# Reshaping a minibinder for threonylcarbamoyl-AMP synthase

The target is threonylcarbamoyl-AMP synthase from Gammaproteobacteria.

Target sequence: MHGSWRVRQVARVLRAGGVIAYPTEAVWGLGCDPWNEAAVRRLLALKGRPQEKGLILVAADIGQFDFLLHDLPPAWRERLAGSWPGPNTWLVPHRHRLPAWITGRHASVALRVSDHPRVRALCSLAGPLVSTSANPAGHPAARSRLRVEQYFPRRLDAVLGGALGGRRNPSLIRDLASGQVIRPA

Starting binder: MKKERKKRRKRREKLLKKYRKQYKKAKKQLKKTGGKSKEAKALKKALDRLEIMIDFLEDEWED

The two are predicted to dock like this:
Amino acid sequence: MHGSWRVRQVARVLRAGGVIAYPTEAVWGLGCDPWNEAAVRRLLALKGRPQEKGLILVAADIGQFDFLLHDLPPAWRERLAGSWPGPNTWLVPHRHRLPAWITGRHASVALRVSDHPRVRALCSLAGPLVSTSANPAGHPAARSRLRVEQYFPRRLDAVLGGALGGRRNPSLIRDLASGQVIRPA
Amino acid sequence: MKKERKKRRKRREKLLKKYRKQYKKAKKQLKKTGGKSKEAKALKKALDRLEIMIDFLEDEWED
Repeated sequence: MHGSWRVRQVARVLRAGGVIAYPTEAVWGLGCDPWNEAAVRRLLALKGRPQEKGLILVAADIGQFDFLLHDLPPAWRERLAGSWPGPNTWLVPHRHRLPAWITGRHASVALRVSDHPRVRALCSLAGPLVSTSANPAGHPAARSRLRVEQYFPRRLDAVLGGALGGRRNPSLIRDLASGQVIRPA
Repeated sequence: MKKERKKRRKRREKLLKKYRKQYKKAKKQLKKTGGKSKEAKALKKALDRLEIMIDFLEDEWED
């Protein structure tokens, strides 16, 4: 089996279009199936986040992004592979291979392959997930399960328990083509 | 931990202020520039990049 009973239960909630909270390396995250429009719109509504800003996708391994990555220049693919799994988020051209409710107004999508055991277990069972900090827009990121429940009382379909990873700060975001730092760690 | 979070928050706010200022400046310059010139195309690309930077910096707040 790939994980605990609870991880399997939460993965089933994700596949059914639920919005969940789960621990990540630095902060608690909200997640859902990126291909389920209703789930993503509900996640955006919970945050009060405009669709045009775009969302981050997280995966268990780089192969889960092959539909985006397989025809990129070899040097770019090597850069991604050398960086992941890890605390690096890359802006990658999506070339319309993702829906607008994920990409927003941007020509690139933010991707990360996580080294957090719970995130990897969820993504292994459910595929790539939407990942965003578990807070309403304009409020501090949640660093505890209690804060998640205070922000979203009875509004989530599941909460996966567990510890945050060993990182103090959210991931670094860089543009793949240029290498430019978008958001420092 | 509190000291490092406060320092990070101030850095993020400083970067946001910087990028918002650059965005406003580039947008003004685009209005003055012809719609299909090389300069206008360069300004549109800069604006798109600044939008991404601003959008992702606005995603997280720290106490």

All structures and outcomes here are computed predictions, and real binding may differ.

## Trial 1: arginine 5 to tyrosine, aspartate 55 to serine, aspartate 59 to valine, glutamate 62 to arginine

The binder's Arg5 lies against the target's Arg143, Asp55 and Asp59 form salt bridges with its Arg105 and Arg49, and Glu62 grazes its Pro140 and Pro170. What happens when all four change?

The variant is predicted to bind far worse than its parent, the starting design, and cannot be placed reliably. Removing acids that face arginines is a plausible cause.

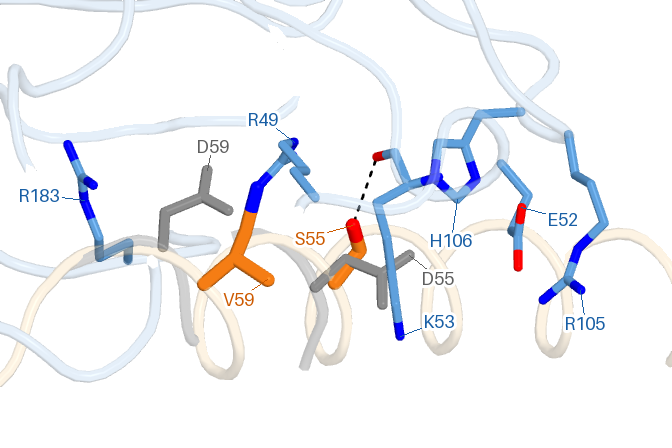
Aspartate 55 to serine and aspartate 59 to valine near the target's Arg49 and Arg105, with old side chains gray, new ones orange and target residues blue. The close-ups each come from a single predicted structure, whose polar contacts are dashed; the text counts only contacts that most of the models share.

## Trial 2: arginine 8 to glutamine, arginine 11 to aspartate, phenylalanine 56 to tryptophan, glutamate 62 to threonine

Binder Arg8 and Arg11 touch the target's Pro184, Glu62 makes little contact, and Phe56 rests on the target's Ile56, Ala110 and Ile173. How does a larger ring fare in this company?

Predicted binding is essentially unchanged, so the parent stays. Trp56 reaches more hydrophobic surface and Thr62 hydrogen-bonds to the target's Arg183, but positions 8 and 11 lose Pro184. Gains and losses may cancel.

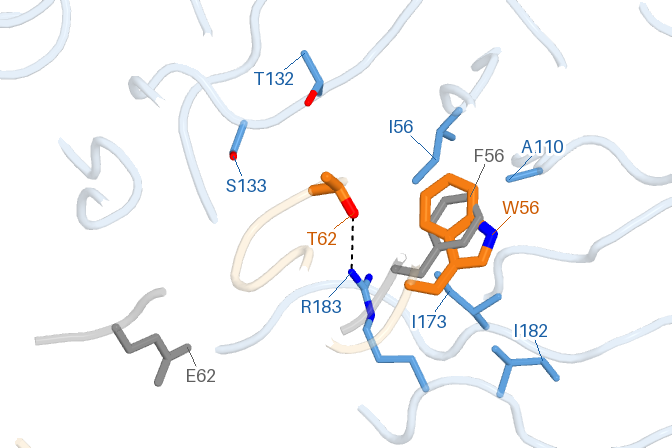
Phenylalanine 56 to tryptophan and glutamate 62 to threonine, with the target's Ile56, Ile173 and Arg183.

## Trial 3: arginine 8 to glycine, aspartate 55 to leucine, aspartate 59 to tyrosine

Binder Arg8 hydrogen-bonds to the target's Asn169, while the aspartates pair with its Arg105 and Arg49. Can uncharged residues serve here?

Predicted binding is sharply reduced, with no dependable placement. The lost Asp59 charge is again a suspect, though not isolated.

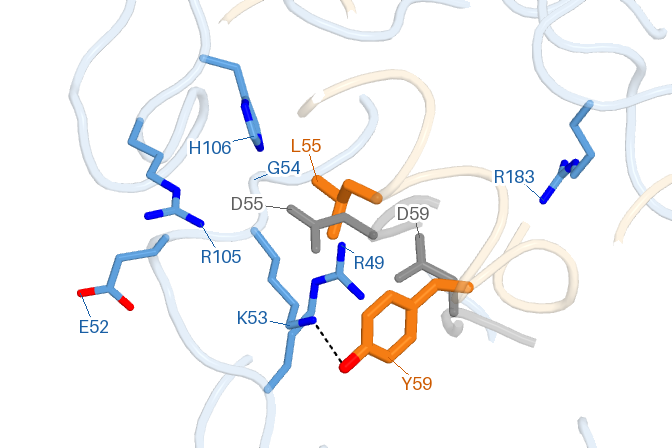
Aspartate 55 to leucine and aspartate 59 to tyrosine beside the target's Arg49, Lys53 and Arg105.

## Trial 4: methionine 1 to alanine, arginine 49 to glutamate, glutamate 58 to arginine

The binder's Met1 touches the target's Arg168, while binder Arg49 and Glu58 pair with target Asp175 and Lys53. What does swapping these charges do?

This design is predicted to bind much worse, and its position is uncertain. Both swaps would put like charges together, probably causing repulsion.

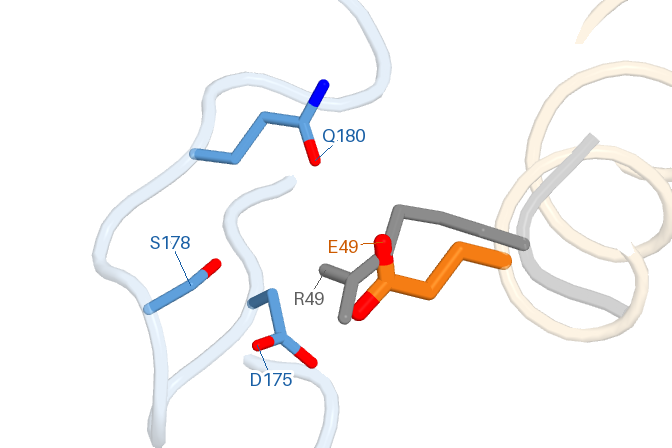
Arginine 49 to glutamate near the target's Asp175, Ser178 and Gln180.

## Trial 5: glutamate 60 to glycine, tryptophan 61 to glutamate, glutamate 62 to aspartate

These binder tail residues only brush the target, around Ser133, Ala141 and Pro170. Does rewriting them matter?

Predicted binding is greatly improved, and this becomes the parent. Glu61 and Asp62 form salt bridges with the target's Arg143 and Arg49, Asp62 hydrogen-bonds to its Thr132 and Ser133, and the Gly60 backbone bonds to its Arg183. Glycine's flexibility may let the acids settle into this polar, arginine-lined site.

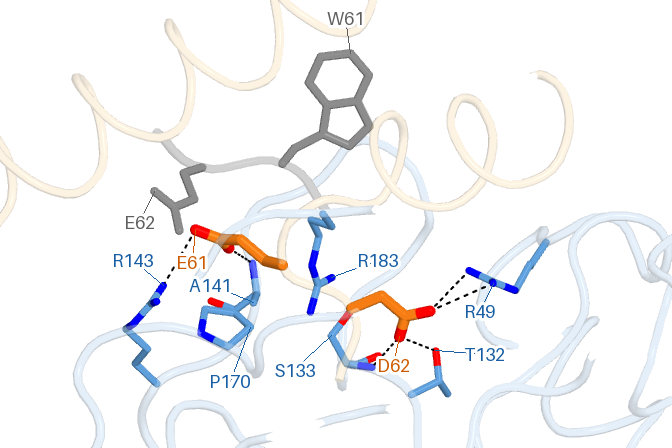
Tryptophan 61 to glutamate and glutamate 62 to aspartate near the target's Arg49, Thr132 and Arg143, with the old binder overlaid on the new pose.

## Trial 6: arginine 5 to aspartate, phenylalanine 56 to arginine, aspartate 63 to leucine

Binder Arg5 adjoins the target's Arg143, Phe56 covers the hydrophobic patch, and Asp63 pairs with target Arg112 and Arg183. Where does this redistribution of charge lead?

It leads to reduced predicted binding. Asp5 makes no lasting contact, Arg56 approaches the target's like-charged Arg49, and Leu63 keeps only packing contacts. A poorly covered patch and lost polar bonds could both contribute.

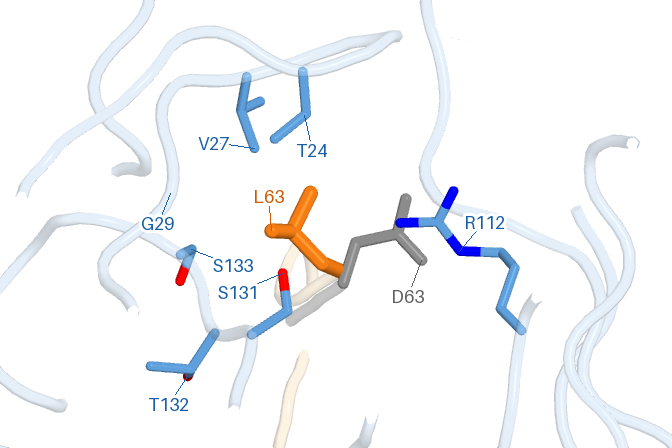
Aspartate 63 to leucine among the target's Thr24, Val27, Arg112 and Ser131.

## Trial 7: lysine 18 to arginine, arginine 49 to serine, aspartate 55 to glycine, aspartate 63 to glutamine

On the binder, Lys18 has no steady partner and Arg49 bonds to the target's Ser178 and Gln180. Asp55 pairs with target Arg105, and Asp63 with Arg112 and Arg183, though close to the acidic Glu25. What follows from giving up these salt bridges?

The variant is predicted to bind better and becomes the parent. The pose shifts: Ser49 hydrogen-bonds to the target's Asp175, the Gly55 backbone to its Arg49, and Gln63 to its Arg112 and Ser131. Arg18 stays free. A neutral amide may preserve hydrogen bonding while avoiding repulsion from Glu25, and Asp55 proves dispensable in this combination.

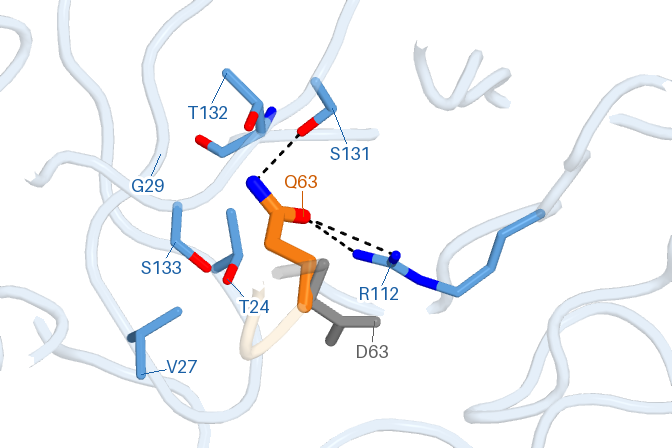
Aspartate 63 to glutamine beside the target's Arg112, Ser131 and Thr132.

## Trial 8: aspartate 48 to glycine, glycine 55 to tyrosine, phenylalanine 56 to isoleucine

Binder Asp48 bonds to the target's Ala107 and Ser108, Gly55 to its Arg49, and Phe56 covers the hydrophobic patch. How does the helix take this reshaping?

Predicted binding is heavily reduced, and no trustworthy complex emerges. Lost hydrogen bonds, crowding at 55 or the missing ring could each be responsible.

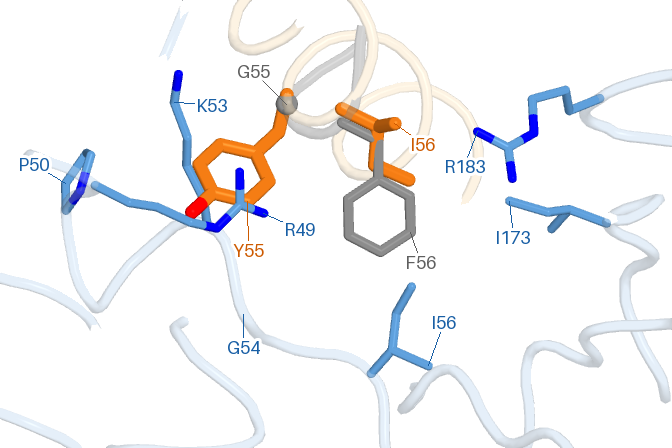
Glycine 55 to tyrosine and phenylalanine 56 to isoleucine, overlaid on the parent's pose near the target's Arg49, Lys53 and Ile56.

## Trial 9: glutamate 58 to lysine, aspartate 59 to asparagine, glutamate 61 to glycine

The binder's Glu58 pairs with the target's Lys53, Asp59 with its Arg49 and Lys53, and Glu61 now hydrogen-bonds to its Thr132 and Ser133. How much do these acids matter?

Without them the binder is predicted to bind far worse, its placement unresolved. Asparagine keeps aspartate's shape but not its charge, and Lys58 would face another lysine, suggesting an electrostatic cause.

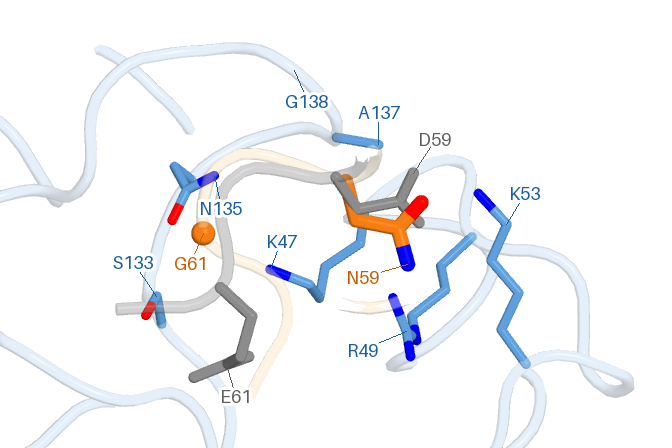
Aspartate 59 to asparagine and glutamate 61 to glycine, overlaid on the parent's pose near the target's Arg49, Lys53 and Ser133.

## Trial 10: tyrosine 19 to phenylalanine, glutamate 51 to methionine, isoleucine 52 to valine, glutamate 58 to arginine

Binder Tyr19 bonds to the backbone of the target's Ile182, and Ile52 sits against its Leu91 and His106. Glu51 and Glu58 pair with its Arg105 and Lys53. What do these substitutions bring?

They bring greatly reduced predicted binding and no reliable pose. Lost charge pairing probably matters, although a missing hydroxyl and a shorter side chain at 52 confound the reading.

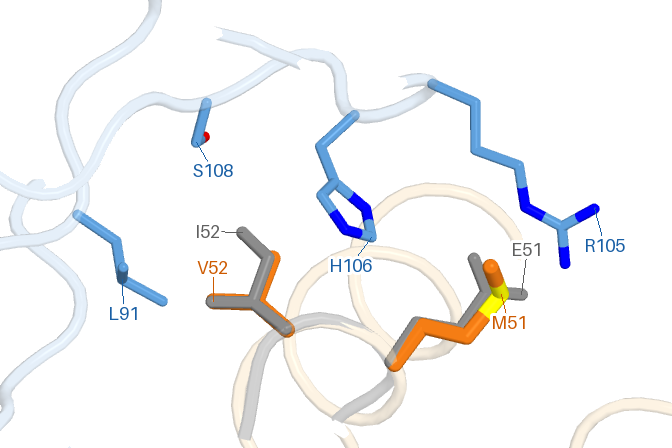
Glutamate 51 to methionine and isoleucine 52 to valine near the target's Leu91, Arg105 and His106.

## Trial 11: glutamate 51 to lysine, glutamate 58 to phenylalanine, aspartate 59 to serine, aspartate 62 to serine

These binder acids form salt bridges with the target's Arg105, Lys53, Arg49 and Arg143. Can other chemistry take their place?

The result is predicted to bind much worse, without a credible placement. An already basic binder presumably loses its attraction to these basic residues.

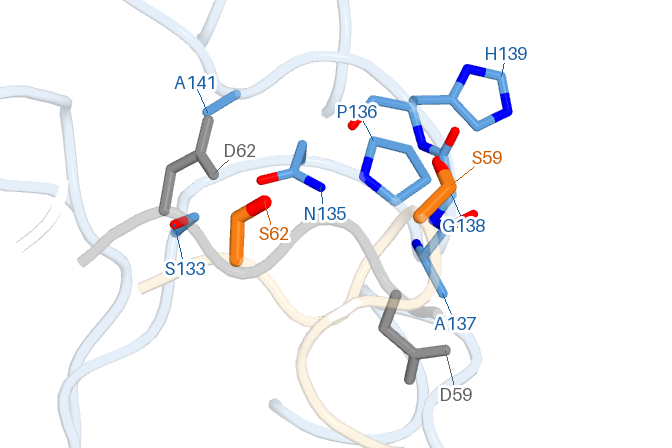
Aspartates 59 and 62 to serine, overlaid on the parent's pose near the target's Ser133, Asn135 and Ala141.

## Trial 12: arginine 11 to serine, glycine 55 to glutamate, aspartate 62 to tryptophan

Binder Arg11 skims the target's Asn169, Gly55 bonds to its Arg49, and Asp62 engages its Ser133 and Arg143. What if an acid returns at 55 while another leaves the tail?

Predicted binding is severely reduced. Glu55 pairs with the target's Arg105, but Glu58 loses Lys53 and Ser11 has no partner. Trp62 trades polar bonds for contact with target Pro170, Ile173 and Arg183, so its bulk may unseat the tail.

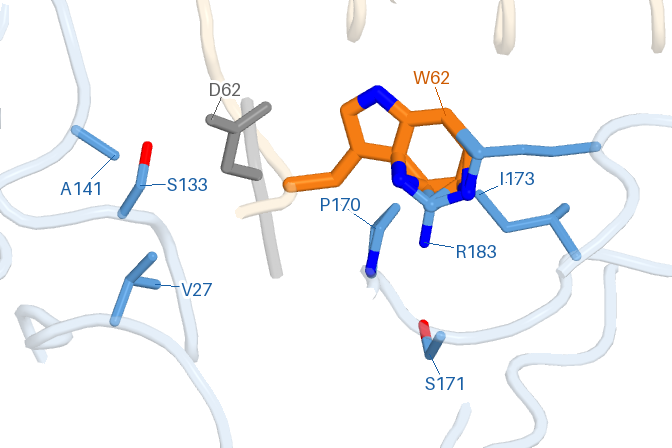
Aspartate 62 to tryptophan among the target's Ser133, Pro170, Ile173 and Arg183.

## Trial 13: lysine 7 to arginine, lysine 45 to histidine, methionine 53 to valine

The binder's Lys7 is free, Lys45 grazes the target's Ala177, and Met53 lies against its Ile182 and Arg183. Do these peripheral changes register?

Predicted binding is improved, giving a new parent. His45 hydrogen-bonds to the target's Asp175, and Val53 nestles against its Ile173 and Ile182. These gains may outweigh Arg7's approach to the like-charged target Arg168.

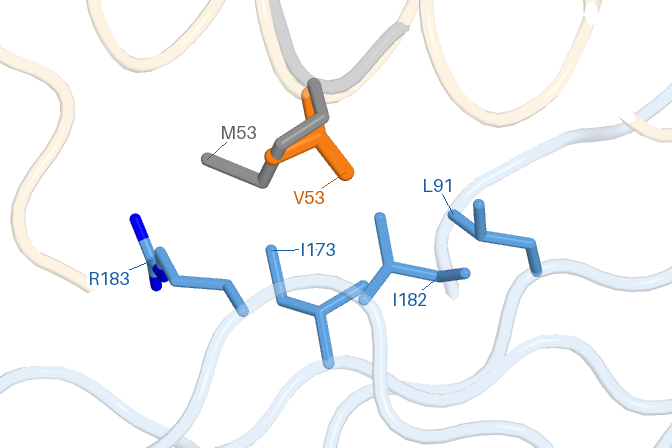
Methionine 53 to valine beside the target's Ile173 and Ile182.

## Trial 14: glutamate 51 to tyrosine, phenylalanine 56 to glycine, aspartate 59 to leucine

Binder Glu51 pairs with the target's Arg105, Asp59 with its Arg49 and Lys53, and Phe56 covers the hydrophobic patch. What comes of moving the hydrophobic bulk?

The design is predicted to bind far worse and finds no convincing position. Glycine likely leaves the patch bare, while neither tyrosine nor leucine can form a salt bridge.

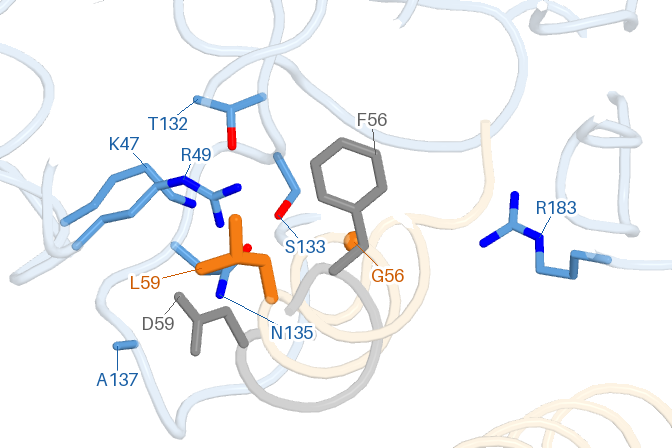
Phenylalanine 56 to glycine and aspartate 59 to leucine, with the target's Arg49, Asn135 and Ala137.

## Trial 15: glutamate 4 to valine, glutamate 58 to alanine, glutamine 63 to lysine

The binder's Glu4 and Glu58 pair with the target's Arg168 and Lys53, and Gln63 bonds to its Arg112 and Ser131. How does a more positive binder fare?

Predicted binding is reduced. Both salt bridges vanish, and Lys63, though bonded to the target's Thr24 and Ser131, sits near its Arg112. Poorer charge matching is the likely reason.

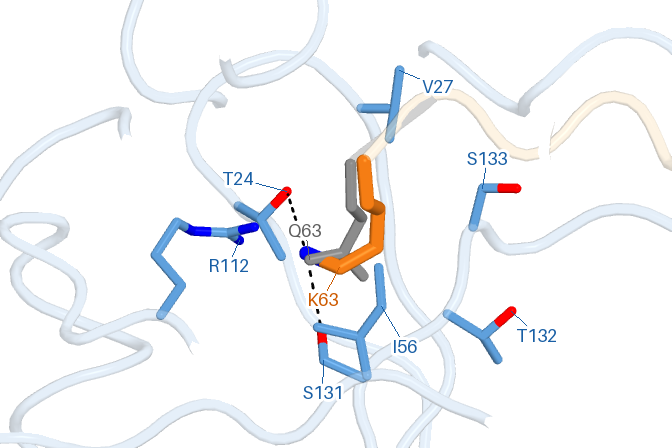
Glutamine 63 to lysine near the target's Thr24, Arg112 and Ser131.

## Trial 16: glutamate 13 to glutamine, tyrosine 19 to asparagine, lysine 36 to aspartate

Binder Glu13 and Lys36 have no steady target partners, while Tyr19 touches the target's Ile182 and bonds to its backbone. Is any effect expected?

The variant is predicted to bind better and takes over as parent. Asn19 keeps the backbone bond, Gln13 and Asp36 remain free, and the tail's bonds to the target's Ser133 rearrange. The contacts offer no clear explanation.

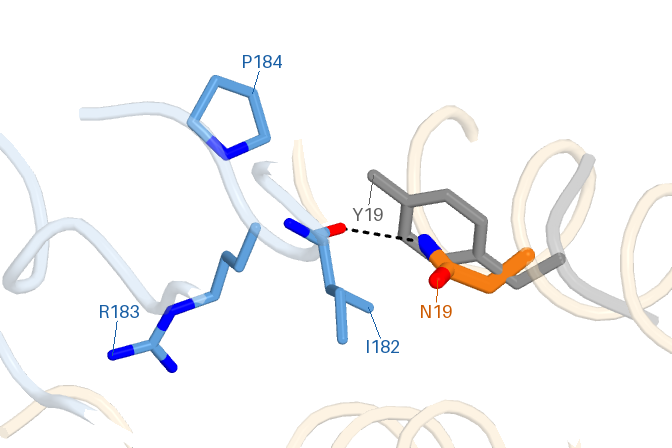
Tyrosine 19 to asparagine beside the target's Ile182, Arg183 and Pro184.

## Trial 17: serine 49 to threonine, valine 53 to asparagine, phenylalanine 56 to isoleucine

Binder Ser49 bonds to the target's Asp175, Val53 touches its Ile173 and Ile182, and Phe56 spans its Arg49, Ile56, Ala110 and Ile173. Are these substitutions interchangeable with the originals?

Together they are predicted to bind worse. Thr49 loses the hydrogen bond, Asn53 bonds to the target's Ile182 backbone but leaves Ile173, and the new isoleucine reaches only the target's Ile56. Thinner hydrophobic coverage probably contributes.

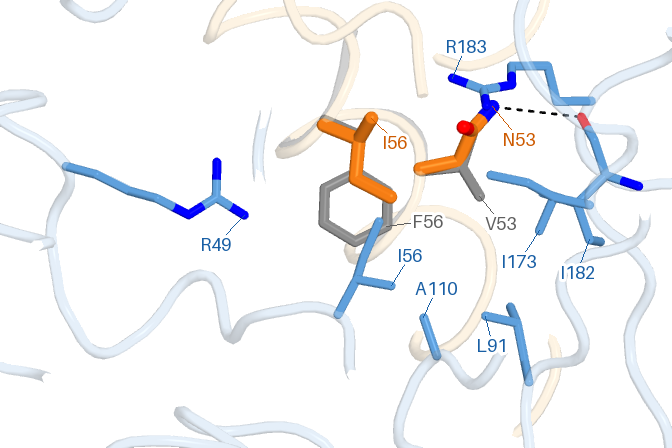
Valine 53 to asparagine and phenylalanine 56 to isoleucine near the target's Ile56, Ile173 and Ile182.

## What the predictions favor

The best design comes from trial 16 and also carries the changes of trials 5, 7 and 13. It is predicted to bind far better than the starting binder, with a confidently modelled interface.

Final binder: MKKERKRRRKRRQKLLKRNRKQYKKAKKQLKKTGGDSKEAKALKHALDSLEIVIGFLEDGEDQ

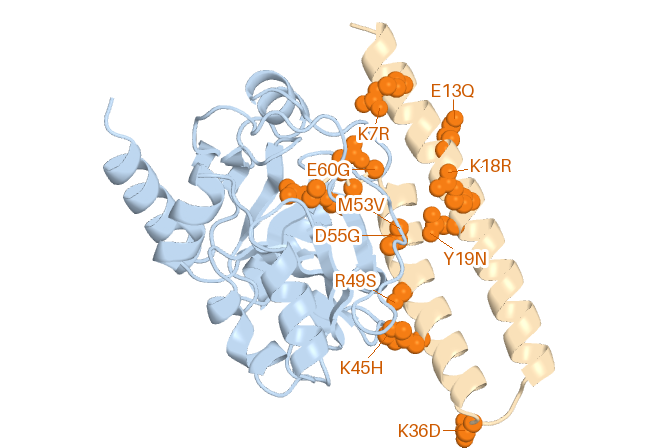
The final complex, with the target pale blue, the binder pale orange and side chains that differ from the start as orange spheres.

Because every trial combines changes, individual preferences remain inferences. The predictions favor an aromatic ring at binder position 56, flanked by Ile52 and Val53, covering the target's Ile56, Leu91, Ala110, Ile173 and Ile182. Around this core they favor acids at 51, 58 and 59, facing the target's Arg105, Lys53 and Arg49. Every variant lacking Asp59 is predicted to bind far worse.

They also favor a flexible, polar tail of Gly60, Glu61, Asp62 and Gln63, hydrogen-bonded around the target's Ser131 to Ser133. At the edges, the binder's His45 and Ser49 suit the target's Asp175, Asp48 suits its His106 to Ser108, and glycine suffices at 55.

The choices to avoid are an acid at binder position 49, positive charge at 51, 58 or 63, a nonaromatic residue at 56, tryptophan at 62 and any loss of the charge at 59.